# Substitutions in a nanobody against a bacterial nucleotidyltransferase domain

The starting design is a nanobody modelled with all three of its binding loops, CDR1 to CDR3, against the helices and strands of a bacterial polymerase beta nucleotidyltransferase domain-containing protein.

Target sequence: MPFGLSETTVRTIHTIFQQHPAIDQVIIYGSRAKGNYKQGSDIDLTLIGDALTHDDLLQIMHEINESSIPYLVDLSIFHDISDPAVREHIQRRGCVFYQKIT

Starting nanobody: EVQLLESGGGEVQPGGSLRLSCAASGFTVRVYPMSWYRQAPGKQREWVSIIQVLGVTDYAESVKGRFTISRDNAKNTLYLQMSSLRAEDTAVYYCARGREGTSDTENPEDYAYWGQGTLVTVKP

The two are predicted to dock like this:
Amino acid sequence: MPFGLSETTVRTIHTIFQQHPAIDQVIIYGSRAKGNYKQGSDIDLTLIGDALTHDDLLQIMHEINESSIPYLVDLSIFHDISDPAVREHIQRRGCVFYQKIT
Amino acid sequence: EVQLLESGGGEVQPGGSLRLSCAASGFTVRVYPMSWYRQAPGKQREWVSIIQVLGVTDYAESVKGRFTISRDNAKNTLYLQMSSLRAEDTAVYYCARGREGTSDTENPEDYAYWGQGTLVTVKP
């Protein structure tokens, strides 16, 4: 199970992302990317896409919260992250969680 | 089927340059961390360089400033540009792809696929 997530959980989240064409990639980071997660650990995701807006983020978060997945999802837009330590961690230890189909 | 095919090796004088290529098939090179390793005769396989999924690069101290890792996503190909080559750079060079579902890249065991290698010989 990649990142300790079931195929059903991953598919549910991917289906949401597929409805938002401004998303180019989604990167998973934090404990699930490092492999030191606990069973209830949050899913830390950041969205990659030049056209993404704060309204996109809010709508995607709403759709995830309306889904049946049993996890808290921490969602951000990568180009809006200002903390250098967070950006470096994502760049060095992030894994691709979703790639837009082209 | 995942395949990695290295090319571009050959003989070169000290101070010379070579560009190695690693043509990837069965996966998209942009999606995984990709590394170069090398193995000199009688020695263990040694890490040379990595490019992470978001494009951050890193290098072994012995090659910093002389080697540049890059990728061409349209051609699905990884590159190693080598310059200022030295006799100690003589080795078989391998490209390697990281495992799905982890960010671990510190050890050869963290790589799921390897190419067959390309020989670089730096003449004395």

Numbering runs sequentially along each chain, without an antibody scheme. In CDR1, Arg30 forms a salt bridge with target Asp24, and Val31 rests on target Val96. In CDR2, Val53 also meets Val96, Leu54 lies against target isoleucines, and Gln52, Val56 and Asp58 gather around target Arg92. In CDR3, Ser103 hydrogen bonds to target Ala33, and Asp104 pairs with target Arg93.

All structures and outcomes here come from computation, not experiment. Each variant is made from and compared with the reference, the best design so far.

## Val56Gly and Thr102Ser

Val56 lies against target Gln91 and Arg92, while Thr102 in CDR3 grazes target Phe3, Ala33 and Cys95. The variant is predicted to bind far worse and is dropped. The model cannot place it reliably, so there are no new contacts to read. Both substitutions remove nonpolar surface, and either could be responsible.

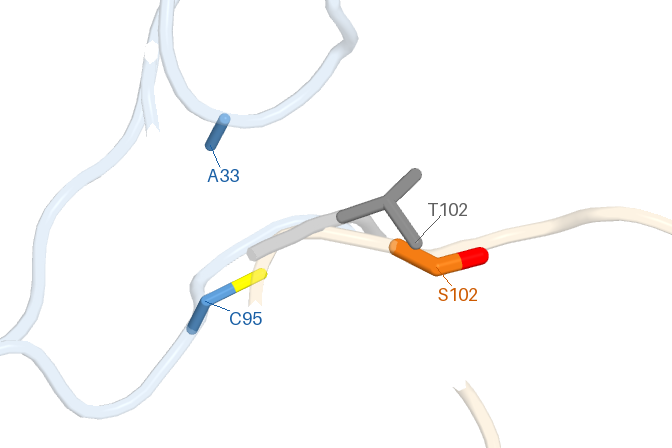
Thr102Ser is shown near target Ala33 and Cys95, with the old side chain gray, the new one orange and target residues blue. Dashes in these pictures mark polar contacts in a single prediction; the text follows the consensus of the predictions, so the two can differ.

## Leu54Phe, Gly101Leu and Ser103Arg

Leu54 contacts target Ile27, Ile90 and Gln91. In CDR3, Gly101 brushes target Pro2 and Phe3, and Ser103 hydrogen bonds to target Ala33 and Arg93. This combination comes out far behind in the prediction, with no dependable binding arrangement. Every new side chain is larger, so crowding is plausible, though its location is unclear.

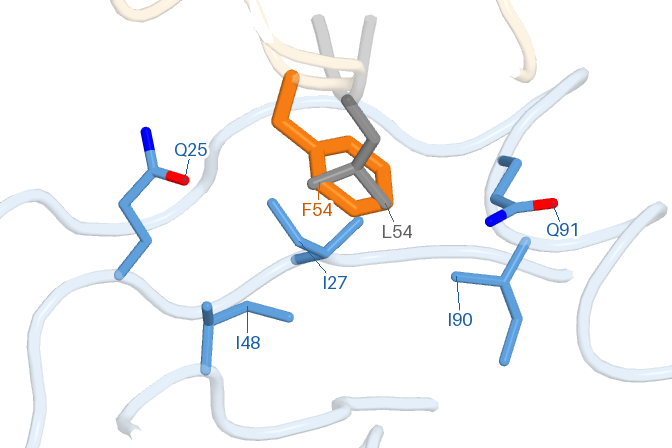
Leu54Phe is shown among target Ile27, Ile48, Ile90 and Gln91.

## Val56Gly

Here the only change is to the valine lying against target Gln91 and Arg92. It is expected to reduce affinity greatly, and the complex is again uncertain. Val56Gly alone is therefore enough for a large predicted loss, probably because glycine removes the packing surface and loosens CDR2.

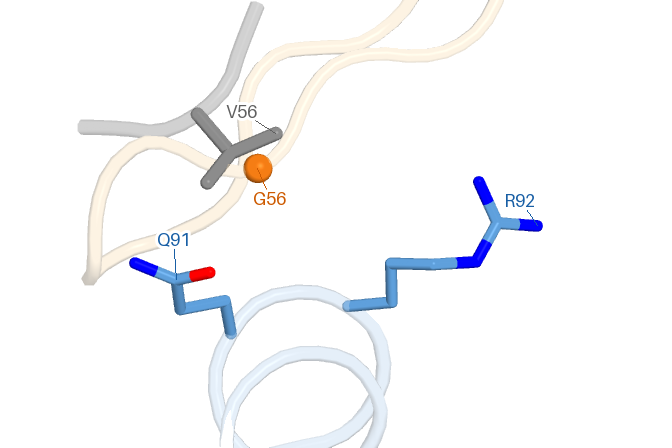
Val56Gly is shown beside target Gln91 and Arg92.

## Val31Ile, Val56Phe and Thr102Ser

Val31 meets target Val96, Val56 meets target Gln91 and Arg92, and Thr102 skims target Phe3, Ala33 and Cys95. By the model, the variant is far less likely to bind, and no convincing placement emerges. Phenylalanine may be too bulky at position 56, but the effects cannot be separated. The starting design remains the reference.

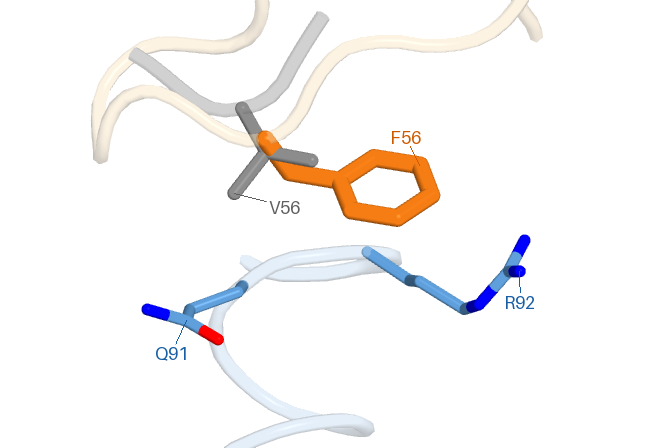
Val56Phe appears next to target Gln91 and Arg92.

## Gln52Tyr

Gln52 rests against target Arg92 and hydrogen bonds to its backbone. Tyrosine is expected to enhance affinity and is carried forward. Tyr52 gives up the hydrogen bond but keeps the packing, while binder Leu54 gains contact with target Ile48 and Phe78. A flat ring is a good partner for arginine, and it may also help seat CDR2 against the neighboring hydrophobic patch.

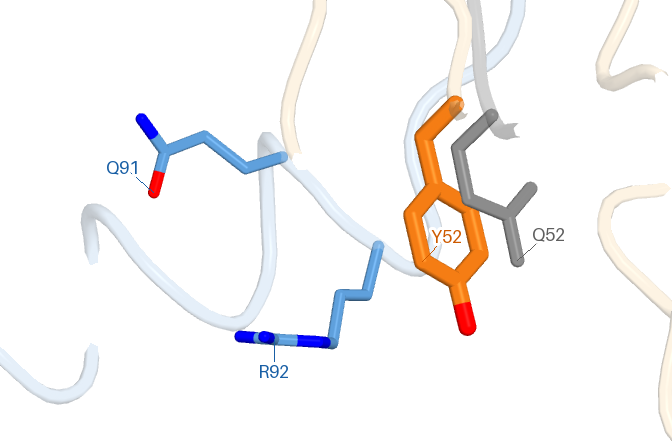
Gln52Tyr is drawn with target Gln91 and Arg92.

## Val31Phe

Val31 sits on Val96, in a strand of the target. With phenylalanine, the nanobody is predicted to bind worse, so valine stays. The ring lies against target Gln99 instead. Binder Arg30 loses its hold on target Asp24 and Gln25, and binder Leu54 parts from target Ile48, suggesting that the extra bulk displaces nearby interactions.

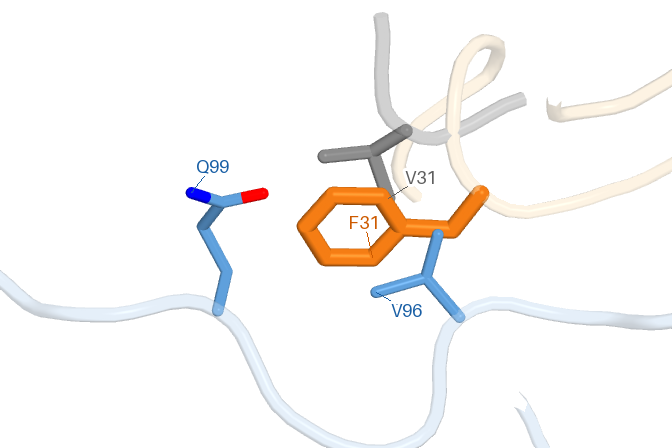
Val31Phe is shown with target Val96 and Gln99.

## Ser103Lys

Ser103 hydrogen bonds to the backbone of target Ala33 and to target Arg93, which it also leans against. The lysine variant comes out behind in the prediction and is set aside. Lys103 loses those bonds and only grazes target Lys34 and Arg93. A long, positive side chain probably suits neither the close backbone approach nor these positive neighbors.

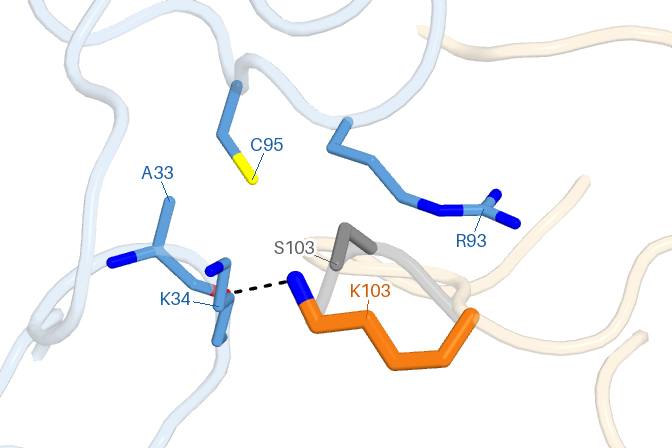
Ser103Lys is shown near target Ala33, Lys34 and Arg93, with the old binder overlaid on the new pose.

## Leu54His and Asp58Tyr

Leu54 now nestles among target Ile27, Ile48, Phe78 and Gln91, and Asp58 forms a salt bridge with target Arg92. Together the substitutions are expected to reduce affinity sharply, and the model finds no trustworthy complex. Placing a polar ring in a hydrophobic patch and removing a charge pair could each contribute.

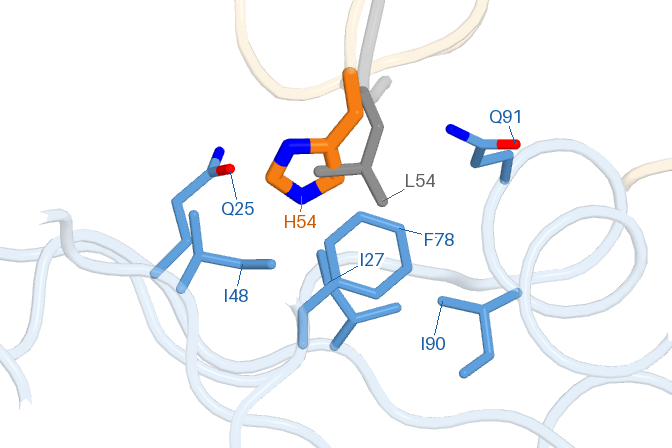
Leu54His is overlaid on the earlier design's pose, among target Ile27, Ile48, Phe78 and Gln91.

## Arg30Tyr and Thr102Leu

Arg30 pairs with target Asp24, lies along Gln25 and hydrogen bonds to Gln99, while Thr102 lightly touches target Phe3, Ala33 and Cys95. The variant is predicted to bind far worse and cannot be positioned with confidence. Tyrosine cannot replace the salt bridge, a likely cost, although the larger Leu102 may share the blame.

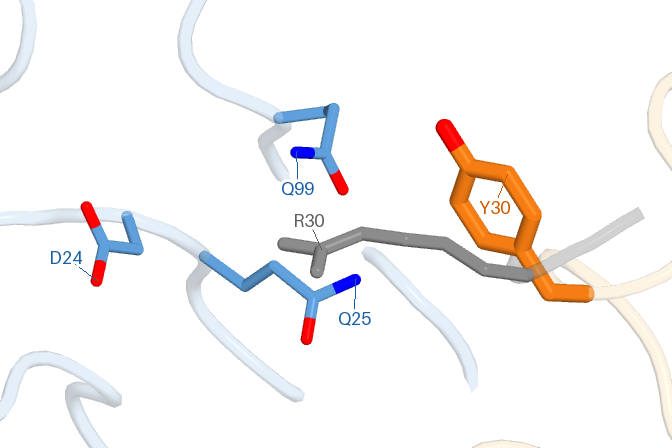
Arg30Tyr appears with target Asp24, Gln25 and Gln99.

## Ser103Gly and Glu106Asp

Ser103 hydrogen bonds to target Ala33 and Arg93, whereas Glu106, also in CDR3, hardly reaches that arginine. The pair comes out ahead in the prediction, and both substitutions join the reference. Gly103 keeps only the backbone-to-backbone bond with Ala33, and Asp106 forms a salt bridge with Arg93. The new charge pair may outweigh the lost serine contacts, but neither substitution is tested alone.

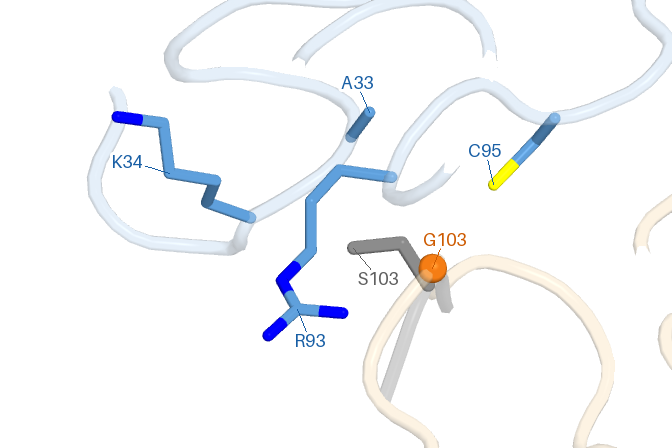
Ser103Gly is drawn with target Ala33, Lys34, Arg93 and Cys95.

## Tyr52Gly, Thr102Ser and Gly103Thr

Tyr52 lies on target Arg92, Thr102 skims target Phe3, Ala33 and Cys95, and Gly103 bonds to the Ala33 backbone. The model rates this variant far less likely to bind, and it is discarded.

The nanobody shifts: Gly52 just brushes target Gln91, Ser102 grazes target Lys34 and Arg93, and Thr103 has no lasting contact. Binder Val31, Pro33 and Val53 gain interactions with target Val96, Arg93 and Cys95, respectively, but the Asp106 salt bridge breaks and Leu54 leaves target Ile48. Losing both the ring and the backbone bond may let the loops slip.

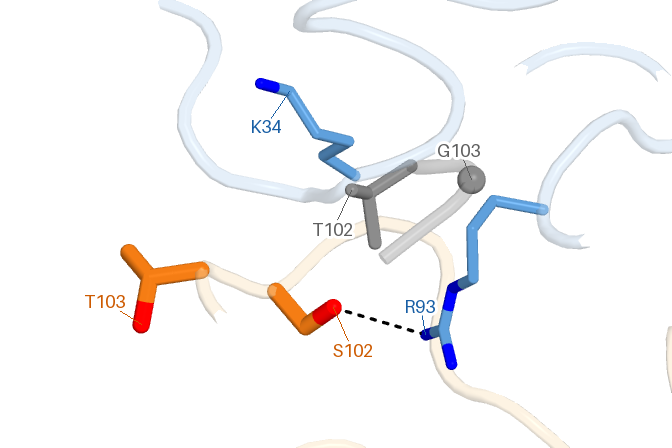
Thr102Ser and Gly103Thr are shown near target Lys34 and Arg93, with the old binder overlaid on the new pose.

## Thr28Ser, Asp104Tyr and Thr105Val

Thr28 in CDR1 makes no consistent contact. In the current reference, Asp104 only brushes target Lys34, and Thr105 grazes target Arg92 and Arg93. The variant is predicted to bind better, and all three substitutions are kept.

Tyr104 lies against target Ala33, Lys34 and Arg93, and binder Val56 gains packing against target Arg92. Ser28 remains unengaged, and Val105 merely skims Arg93. The contacts point toward the broad tyrosine ring as a contributor, though its effect is not isolated.

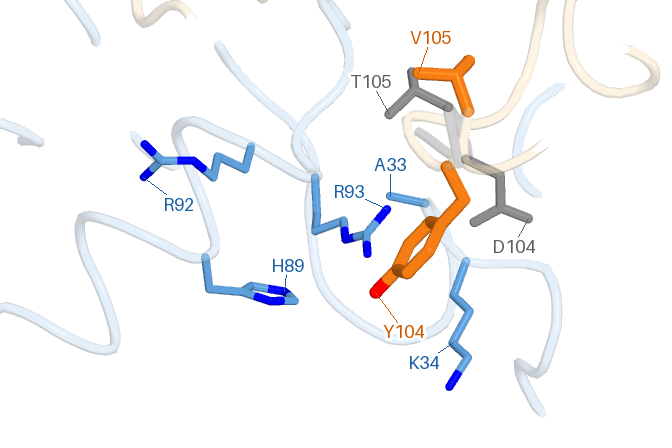
Asp104Tyr and Thr105Val are shown with target Ala33, Lys34, Arg92 and Arg93.

## Tyr52Leu

The Tyr52 ring rests on target Arg92. Replacing it with leucine is expected to reduce affinity greatly. Leu52 still meets Arg92, and binder Leu54 gains target Ile90. However, binder Val56 loses Arg92, and target Ala33 loses both a hydrogen bond from binder Thr102 and contact with binder Tyr104. A branched side chain may support the surrounding interface less well than a flat ring.

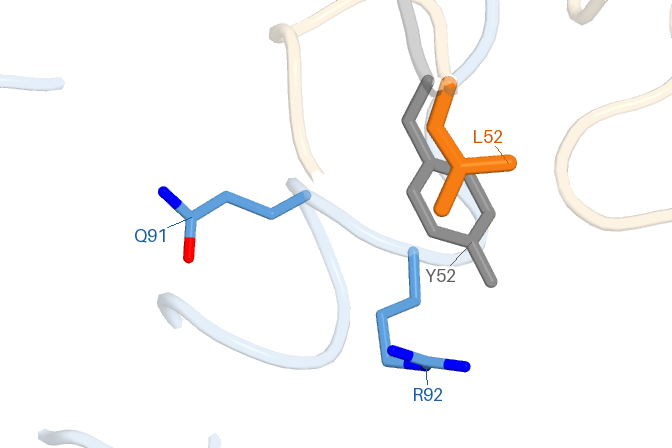
Tyr52Leu appears beside target Gln91 and Arg92.

## Tyr52His

The same tyrosine, lying on target Arg92, now becomes histidine. The prediction puts this variant about level with the reference, which keeps Tyr52. His52 also rests on Arg92. Together with the glutamine and leucine results, this suggests that a flat aromatic face matters more here than hydrophobicity or the tyrosine hydroxyl.

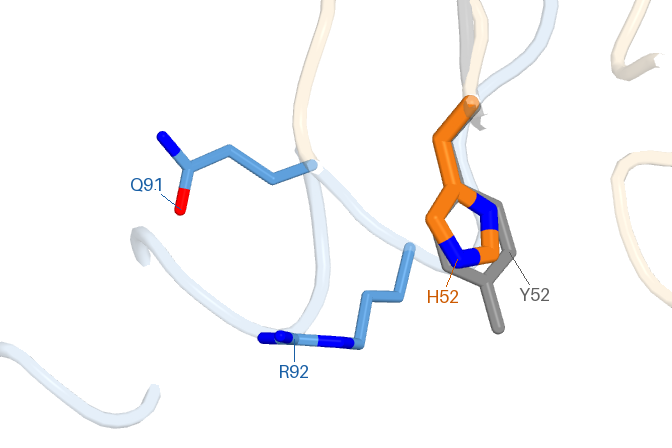
Tyr52His is shown with target Gln91 and Arg92.

## Leu54Phe

Leu54 occupies the patch formed by target Ile27, Ile48, Phe78 and Gln91. Phenylalanine alone leaves the nanobody far less likely to bind, by the model, and without a reliable placement. Since both residues are hydrophobic, the larger, more rigid ring probably does not fit. Leucine is retained.

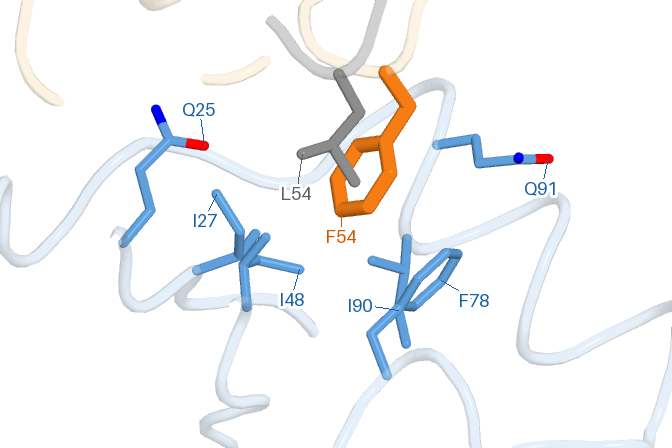
Leu54Phe is drawn among target Ile27, Ile48, Phe78 and Gln91.

## Arg30His, Val56Leu and Asp106Ile

Arg30 pairs with target Asp24 and lies along Gln25 and Gln99, Val56 contacts target Gln91 and Arg92, and Asp106 pairs with target Arg93. The variant falls far behind in the prediction and is not kept. Leu56 preserves the valine's contacts, but His30 only grazes the glutamines at 25 and 99, and Ile106 scarcely meets Arg93. Binder Tyr104 also loses target Ala33 and Lys34. The missing salt bridges offer the likeliest explanation, though individual costs are unknown.

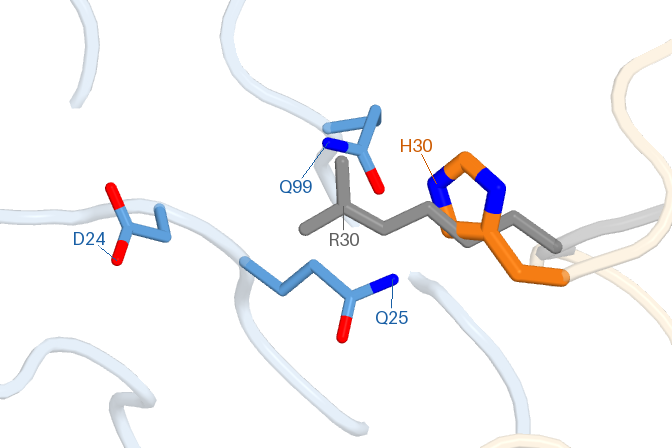
Arg30His is shown near target Asp24, Gln25 and Gln99.

## The final design and what the target favors

The best design carries Thr28Ser, Gln52Tyr, Ser103Gly, Asp104Tyr, Thr105Val and Glu106Asp. It is predicted to bind far better than the start, and its interface is modelled with confidence.

Final nanobody: EVQLLESGGGEVQPGGSLRLSCAASGFSVRVYPMSWYRQAPGKQREWVSIIYVLGVTDYAESVKGRFTISRDNAKNTLYLQMSSLRAEDTAVYYCARGREGTGYVDNPEDYAYWGQGTLVTVKP

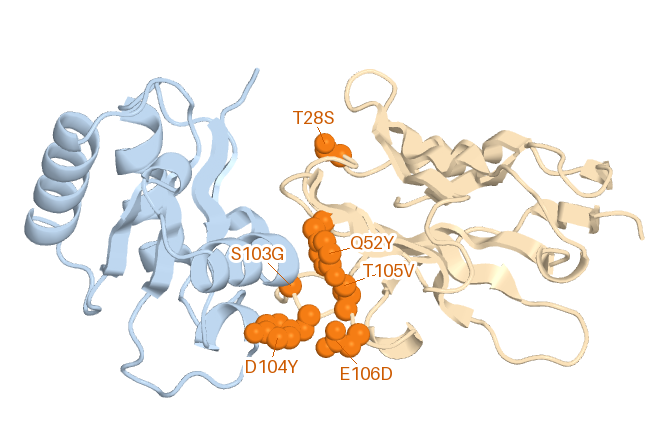
The whole final complex is shown with the target pale blue, the binder pale orange and side chains that differ from the start as orange spheres.

The predictions favor a closely fitted nonpolar center: Leu54 in the patch around target Ile27, Ile48 and Phe78, Val31 and Val53 on target Val96, and Val56 against target Gln91 and Arg92. Around it they favor complementary charges, with binder Arg30, Asp58 and Asp106 facing target Asp24, Arg92 and Arg93, respectively. Position 52 does best with a flat ring, either tyrosine or histidine. The favored CDR3 combines a small residue at 103, whose backbone can reach target Ala33, with Thr102 bonding to that alanine and Tyr104 lying across it.

By the same predictions, a binder should avoid phenylalanine at 31 or 54, leucine at 52, glycine at 56 and lysine at 103. Removing the charges at 30, 58 or 106 also looks unfavorable, although that evidence comes only from combined substitutions.